A binder at this site on the TNase-like domain-containing protein from Brevibacillus faced a mixed chemical problem. The target's strands presented arginines and glutamates close to aromatic rings, and an adjoining loop offered a tryptophan and exposed backbone. Covering such a surface means displacing water from nonpolar groups without leaving charges or hydrogen-bonding groups unpaired.

Target sequence: MIFLSDHMKETADIMAGYITGRLFVENGTVGIQRSNGQELYLGEGDHIEVRNGDEYQPVTTWDALTAKTVEGWPLYAGLYARVKQMEKETLTVVEVSDSVTKLIYGIYFSRELAEQAVAKSDKNWWSGEPVYKELKGVSCEI

Starting nanobody sequence: QVQLVESGGGLVQVGGSLRLSCVVSGSISSLNGVGWYRQAPGKRREMVADIDRQDYINYAGSVKGRFTISRDNAKKTSYLQMNNVKPEDTGVYYCRLLLGSRYWGQGTQVTVSS

Predicted complex (target, then binder):
Amino acid sequence: MIFLSDHMKETADIMAGYITGRLFVENGTVGIQRSNGQELYLGEGDHIEVRNGDEYQPVTTWDALTAKTVEGWPLYAGLYARVKQMEKETLTVVEVSDSVTKLIYGIYFSRELAEQAVAKSDKNWWSGEPVYKELKGVSCEI
Amino acid sequence: QVQLVESGGGLVQVGGSLRLSCVVSGSISSLNGVGWYRQAPGKRREMVADIDRQDYINYAGSVKGRFTISRDNAKKTSYLQMNNVKPEDTGVYYCRLLLGSRYWGQGTQVTVSS
């Protein structure tokens, strides 16, 4: 009966939108390994709860990275957990540089803003032509 | 440092049984949580079974009811009892600690023949 009860609990968590699995902590990262072997990495802002007996308790990603056993191993690693990943916003920015000197003129939140800045720039700053480079995946943790 | 050594693999006929062992050694006072994984040629390594330090056990759906994971903390050893084996169970079987370090042993080959 305990085997059946555990299955019902996991099913309920999955139906509630949790991702379930084993926490792992390695090389400054924390993640969850699902039963199908898939590994998902967790960042600051993701919701983590670890199983402690019959209850779940919240654990921050910082605690998962830093809390240790008396032997020095990550305290929460290997425990069963349920998590919800926060939607992450990534920024797309445009870097403008000189084609000759390679010096960066500026970084802007859009191509339009970058072009406006170049249009207003001091002509003498440029040795070559402006080069626009889109950078994707920039973190929102400014 | 911690080392893991798998043993007990070999050739087994379909429907047969095999018992794998994983001995953990090094600077660790007890066996905490252990997981067993397997990798077939050309496939990703997949979880088979794991047991944490609270004795909470997970099995992959494909092995549930046929395989049994256990541990002996005094011997720092985990066992994987494989019963009623199928051809799809063929692969290299690895153990790992569920702590923070994702150590893998060398693995032990299991080959299921008809």
């Amino acid at each position: 009966m305990i085997f059946l009860s555990d299955h019902m609990k996991e099913t309920a968590d999955i139906m509630a939108g949790y991702i379930t699995g084993r926490l792992f902590v390695e090389n400054g990262t924390v993640g969850i390994q699902r039963s199908n072997g898939q590994e998902l990495y967790l960042g600051e802002g993701d919701h983590i709860e670890v199983r402690n007996g019959d209850e779940y308790q919240p654990v921050t990603t910082w605690d998962a990275l830093t809390a240790k056993t008396v032997e020095g191993w990550p305290l929460y690693a290997g425990l069963y957990a349920r998590v919800k990943q926060m939607e992450k916003e990534t920024l797309t920015v445009v870097e403008v540089s000189d084609s000759v000197t390679k010096l960066i003129y500026g970084i802007y939140f859009s191509r339009e803003l970058a072009e406006q800045a170049v249009a207003k720039s001091d002509k003498n700053w440029w040795s070559g032509e402006p080069v626009y480079k889109e950078l994707k995946g920039v973190s929102c943790e400014i | 440092q911690v080392q893991l050594v798998e043993s007990g693999g070999g050739l087994v006929q379909v429907g047969g049984s095999l018992r794998l062992s994983c001995v953990v050694s090094g600077s660790i006072s007890s066996l905490n949580g252990v997981g067993w994984y397997r990798q077939a040629p050309g496939k990703r390594r997949e979880m088979v079974a794991d047991i944490d330090r609270q004795d909470y056990i997970n099995y992959a759906g494909s092995v549930k009811g046929r395989f049994t994971i256990s541990r002996d903390n005094a011997k720092k050893t985990s066992y994987l009892q494989m019963n009623n084996v199928k051809p799809e169970d063929t692969g290299v079987y690895y153990c790992r600690l569920l702590l923070g370090s994702r150590y893998w042993g060398q693995g032990t080959q299991v080959t299921v023949s008809s």

All structures and binding effects described here were inferred by computation, not observed in experiments. Residues are numbered sequentially along each chain, not by an antibody scheme. Each mutant was made from, and compared with, the best design so far, called the template.

## D52M and R102M

The calculation strongly disfavored D52M with R102M. In the binder, CDR2's Asp52 had formed a salt bridge with target Arg22, and CDR3's Arg102 had paired with target Glu26 and Glu39. The mutant could not be placed reliably, plausibly because uncharged methionines could replace neither pairing.

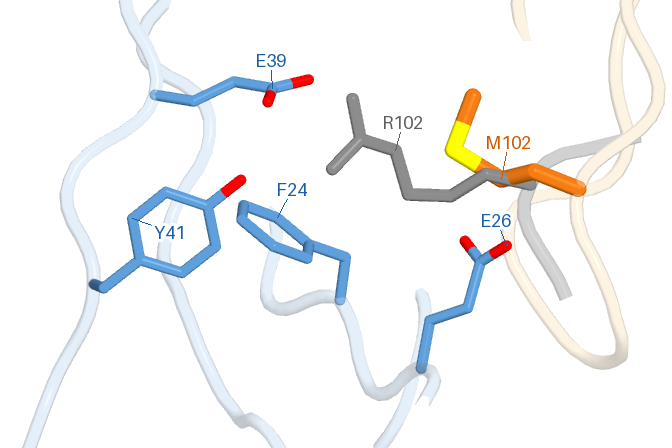
R102M overlaid on the earlier pose, with the old side chain gray, the new one orange, and target Phe24, Glu26, Glu39 and Tyr41 blue. These views use one predicted model apiece and draw its polar contacts as dashes; the text follows the consensus of the predictions, so the two can differ.

## Y56F and L99G

Y56F with L99G improved predicted binding, and this mutant became the template. In CDR2, Phe56 gave up tyrosine's hydrogen bond to target Arg51 but still lay against Arg51 and Tyr80. In CDR3, Gly99 traded leucine's contact with target Trp73 for a backbone hydrogen bond to Val25. Binder Ser29 and Leu98 lost backbone bonds, and either mutation could have supplied the net gain.

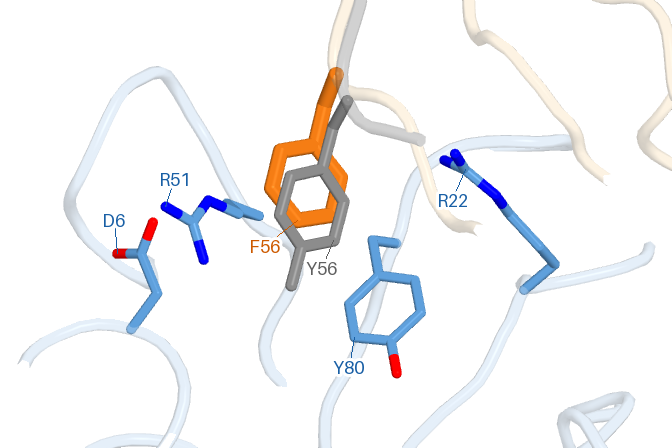
Y56F beside target Asp6, Arg22, Arg51 and Tyr80.

## Q54N and L98F

Q54N and L98F were favored together and carried forward. The pose shifted, and binder Phe98 kept leucine's contacts with target Arg22 and Gly78 while reaching Phe24, suggesting that a ring filled this space better. It also took over the backbone bond to target Val25. The shorter binder Asn54 left target Leu79 to bond with Arg51's backbone. In CDR1, Asn32 gained hydrogen bonds to the target backbone at Leu75 and Ala77.

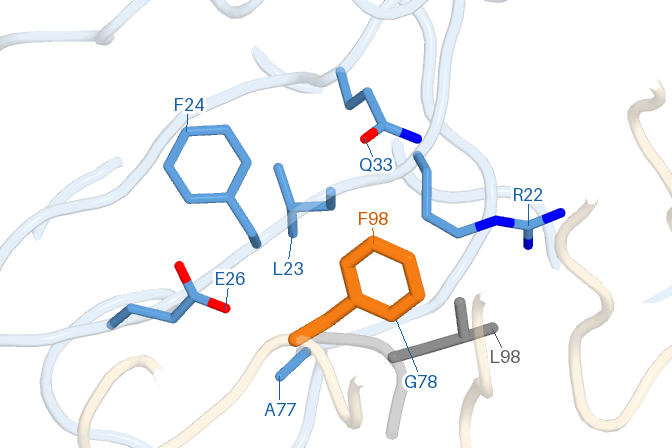
L98F among target Arg22, Phe24, Ala77 and Gly78.

## F56Y, F98L and G99L

Restoring three original residues through F56Y, F98L and G99L greatly reduced predicted binding. Binder Tyr56 kept the same partners, and Leu99 regained target Trp73. However, binder Leu98 lost target Phe24 and Val25, and binder Asn32 released the target loop. Those losses probably outweighed the recovered packing.

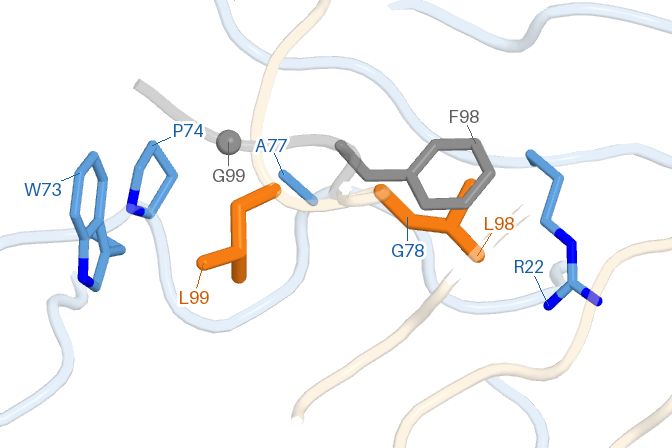
F98L and G99L near target Arg22, Trp73 and Gly78, with the old binder overlaid on the new pose.

## F56I, R96T and S101M

Predicted binding was reduced by F56I, R96T and S101M. Binder Ile56 preserved the ring's contacts, and position 101 remained peripheral. The clearest loss was in CDR3, where Arg96 had formed salt bridges with target Glu26 and Glu39 and a hydrogen bond with Gln33. Short, neutral threonine made no lasting contact, a likely reason for the decline.

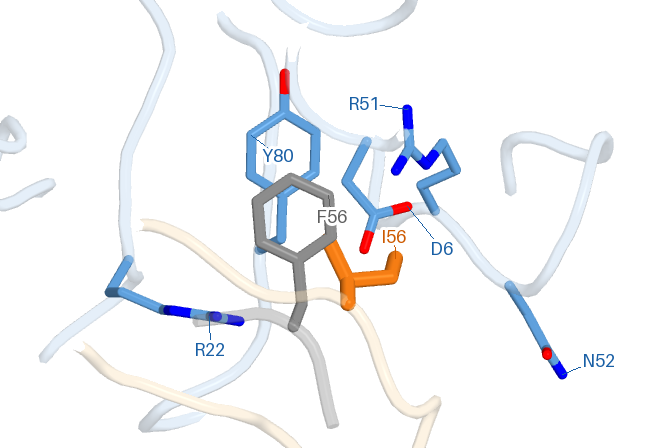
F56I beside target Asp6, Arg22, Arg51 and Tyr80.

## F56Y and F98L

F56Y and F98L, this time with binder Gly99 retained, were strongly disfavored. Binder Tyr56 recovered its hydrogen bond to target Arg51, but Leu98 again fell short of target Phe24. The pose moved, and binder Asn32 lost target Leu75 and Leu79. The pair was therefore costly even without leucine at 99.

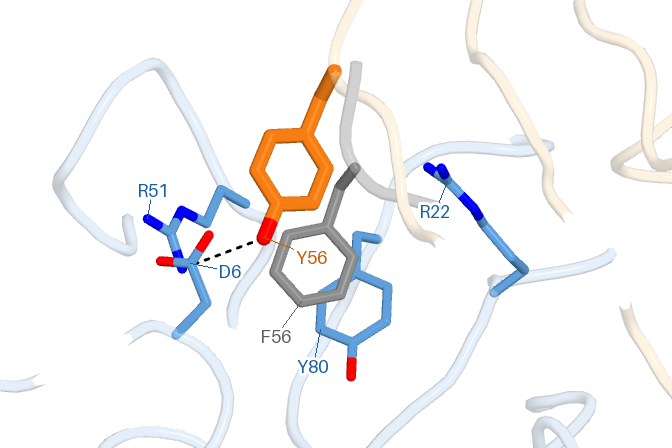
F56Y with target Asp6, Arg22, Arg51 and Tyr80.

## S27A and R102K

The mutant carrying S27A and R102K had reduced predicted binding. Position 27 in CDR1 only grazed target Glu71 with either side chain. Binder Lys102 kept the salt bridge to target Glu39 but lost the one to Glu26, despite still contacting it. Arginine's broad charged group may span the two carboxylates better than lysine's amine.

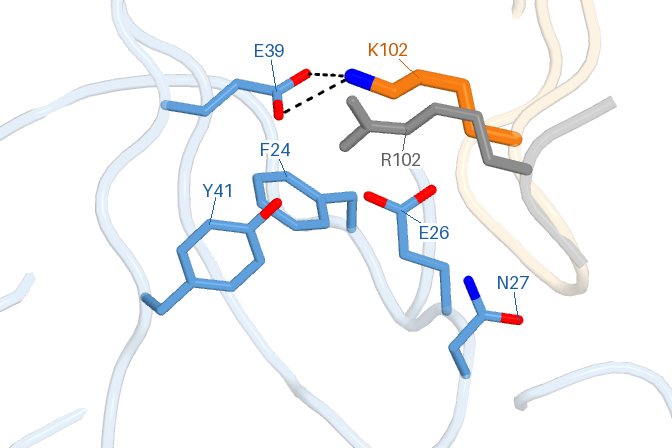
R102K near target Phe24, Glu26, Glu39 and Tyr41.

## S29I and N32P

S29I with N32P, both in CDR1, was heavily disfavored. Binder Ser29 had hydrogen-bonded to target Glu71, and binder Asn32 to the backbone of target Leu75 and Ala77. No dependable pose emerged, but neither new side chain can donate a hydrogen bond, and proline may also have distorted the loop.

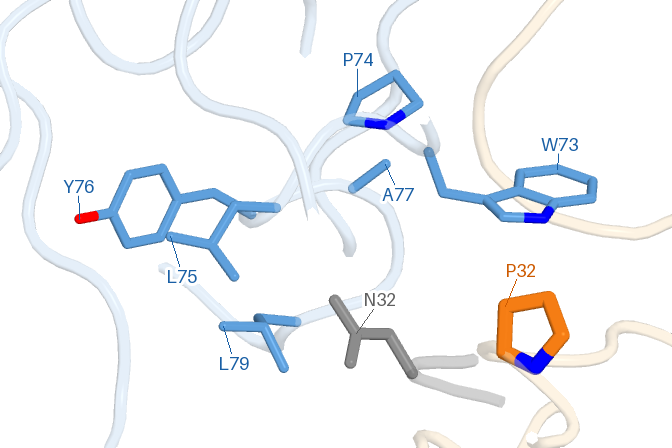
N32P beside target Leu75, Ala77 and Leu79.

## D50Q and G99L

Predicted binding was essentially unchanged by D50Q with G99L, and the template was kept. In CDR2, Gln50 replaced the salt bridge to target Arg22 with a hydrogen bond and lost the bond to Gln33. Binder Leu99 rested against target Trp73, and CDR1 gained hydrogen bonds to the same loop. Gains and losses may have cancelled.

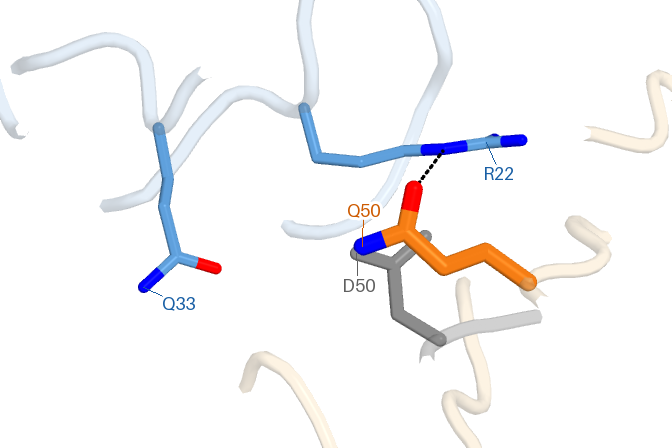
D50Q with target Arg22 and Gln33.

## G33L, D50E and F98V

The calculation disfavored G33L, D50E and F98V together. In a shifted pose, CDR1's Leu33 met target Arg22 and Gly78, while binder Glu50 kept its salt bridge but lost target Gln33. The small binder Val98 no longer engaged target Arg22, Phe24 or Val25. Added bulk at 33 apparently did not compensate.

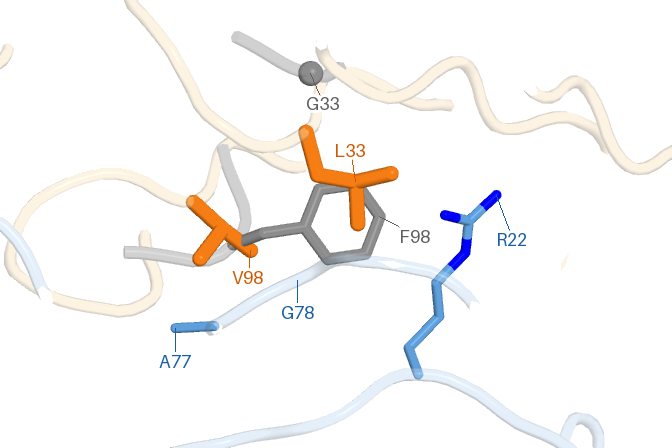
F98V and G33L near target Arg22, Ala77 and Gly78, with the old binder overlaid on the new pose.

## N54S and F56S

N54S and F56S sharply reduced predicted binding. Binder Asn54 had bonded to the backbone of target Arg51, while binder Phe56 had covered target Asp6, Arg51 and Tyr80. The mutant's placement was uncertain, but serines were probably too small to preserve that reach and packing.

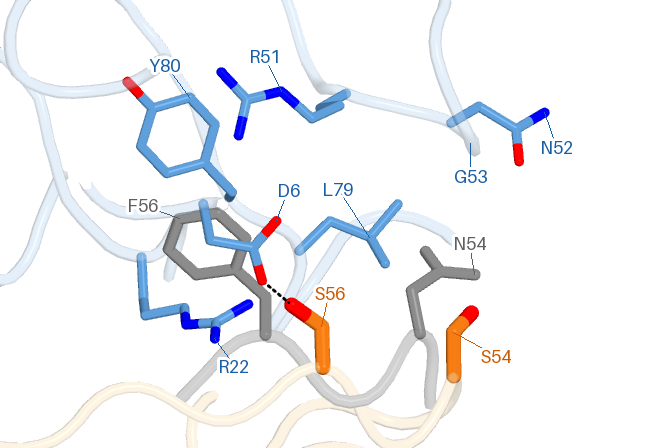
F56S and N54S near target Asp6, Arg51, Asn52 and Tyr80.

## S29A and G99I

With S29A and G99I, predicted binding was greatly reduced. Binder Ala29 touched target Glu71 but lacked the hydroxyl to bond with it. Binder Ile99 reached target Trp73, while Asn32 in CDR1 lost target Leu75, Ala77 and Leu79. Since leucine at 99 had been tolerated alongside D50Q, isoleucine's branching near the backbone or the missing hydroxyl seemed likelier causes than size alone.

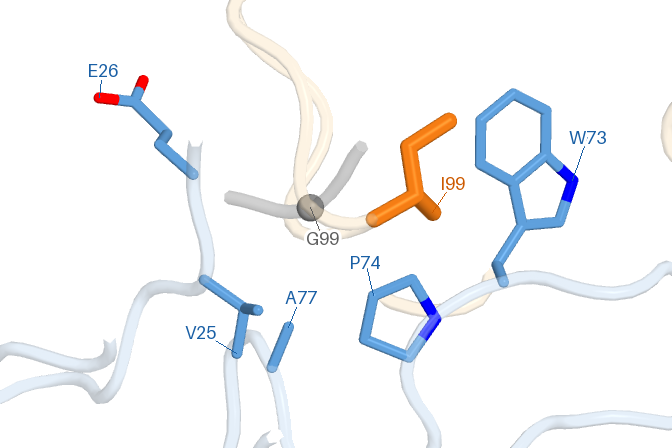
G99I among target Val25, Trp73, Pro74 and Ala77.

## G100P, S101E and Y103H

G100P, S101E and Y103H in CDR3 improved predicted binding, giving a new template. Binder Pro100 kept a backbone bond to target Asn27, lost the one to Val25, and settled against Trp73 and Pro74. Binder Glu101 only brushed the target, and His103 made no persistent contact. Proline's packing and rigidity offered the likeliest explanation, though it was not tested alone.

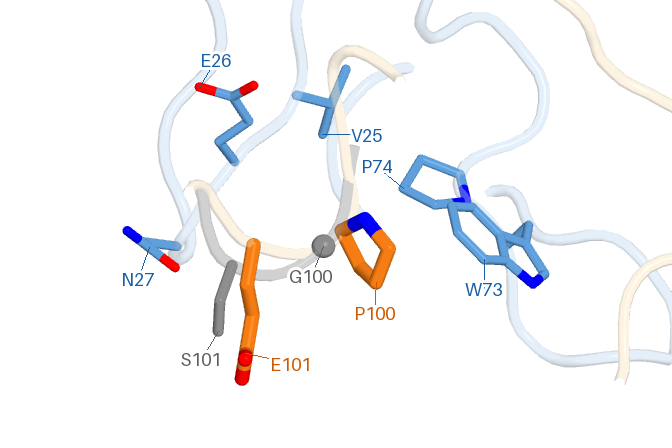
G100P and S101E near target Asn27, Trp73 and Pro74.

## D52N and F98Y

Combining D52N with F98Y was strongly disfavored. Binder Asp52 had paired with target Arg22 and bonded to Tyr80's backbone, and asparagine removed its charge. Tyrosine added a hydroxyl to the binder ring lying against target Arg22, Phe24 and Gly78. Either could have been harmful, and no trustworthy pose was available to distinguish them.

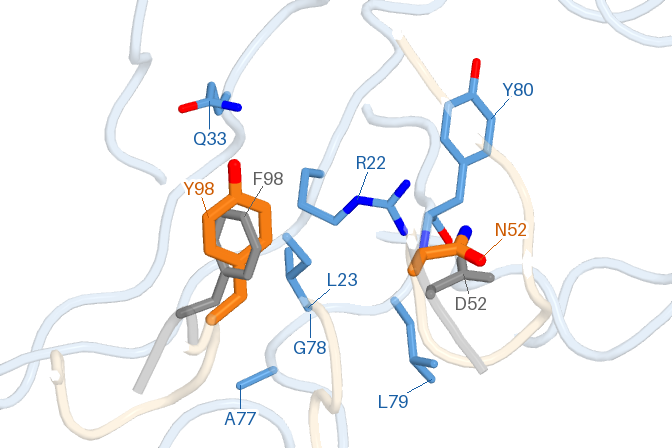
F98Y and D52N overlaid on the earlier pose, near target Arg22, Gly78 and Tyr80.

## G33P and F56Y

G33P with F56Y left predicted binding much reduced. Binder Tyr56 matched phenylalanine's contacts, and Pro33 pressed against target Gly78. Nearby, binder Ser29 lost a hydrogen bond to target Glu71, and binder Asn32 lost those to target Leu75 and Ala77. Proline may have forced CDR1 out of a shape that glycine allowed, though tyrosine could have contributed.

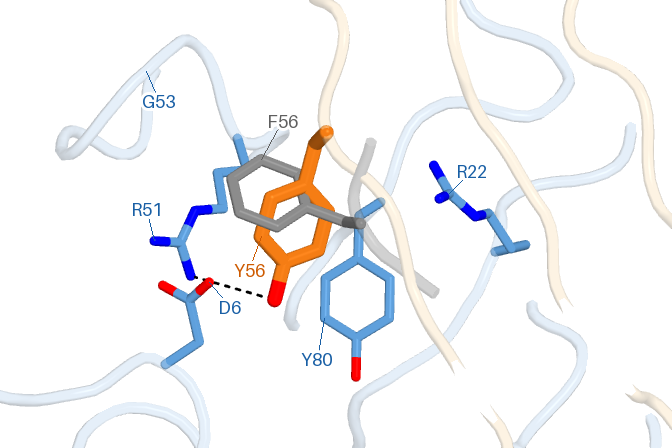
F56Y near target Arg22, Arg51 and Tyr80.

## The design and the site

The best design carried Q54N, Y56F, L98F, L99G, G100P, S101E and Y103H. Its modelled interface was confident, and its predicted binding was greatly improved over the start.

Final sequence: QVQLVESGGGLVQVGGSLRLSCVVSGSISSLNGVGWYRQAPGKRREMVADIDRNDFINYAGSVKGRFTISRDNAKKTSYLQMNNVKPEDTGVYYCRLFGPERHWGQGTQVTVSS

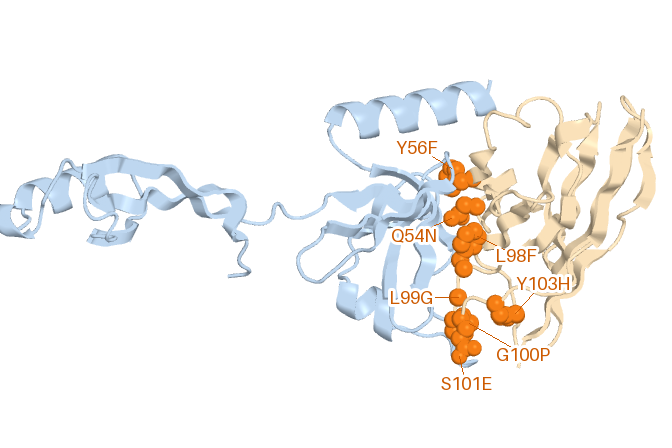
The final complex, with the target pale blue, the binder pale orange, and side chains that differ from the start as orange spheres.

Because mutations always came in groups, preferences at single positions remained inferences. The predictions favored complementary charges: binder Asp52 facing target Arg22, and binder Arg96 and Arg102 facing target Glu26 and Glu39. The charge at binder position 50 appeared more negotiable.

For packing, they favored binder Phe56 against target Arg51 and Tyr80, binder Phe98 reaching target Phe24, and binder Pro100 against target Trp73 and Pro74. Binder Ser29, Asn32 and Asn54 supplied hydrogen bonds, and every mutant seen to lose the bond from Asn32 to target Leu75 was disfavored.

On the binder, the predictions argued against neutralizing 52, replacing arginine at 96 or 102, shrinking or hydroxylating the rings at 56 and 98, and placing proline at 32 or 33. Position 99 appeared safest as glycine, with leucine tolerated in one combination.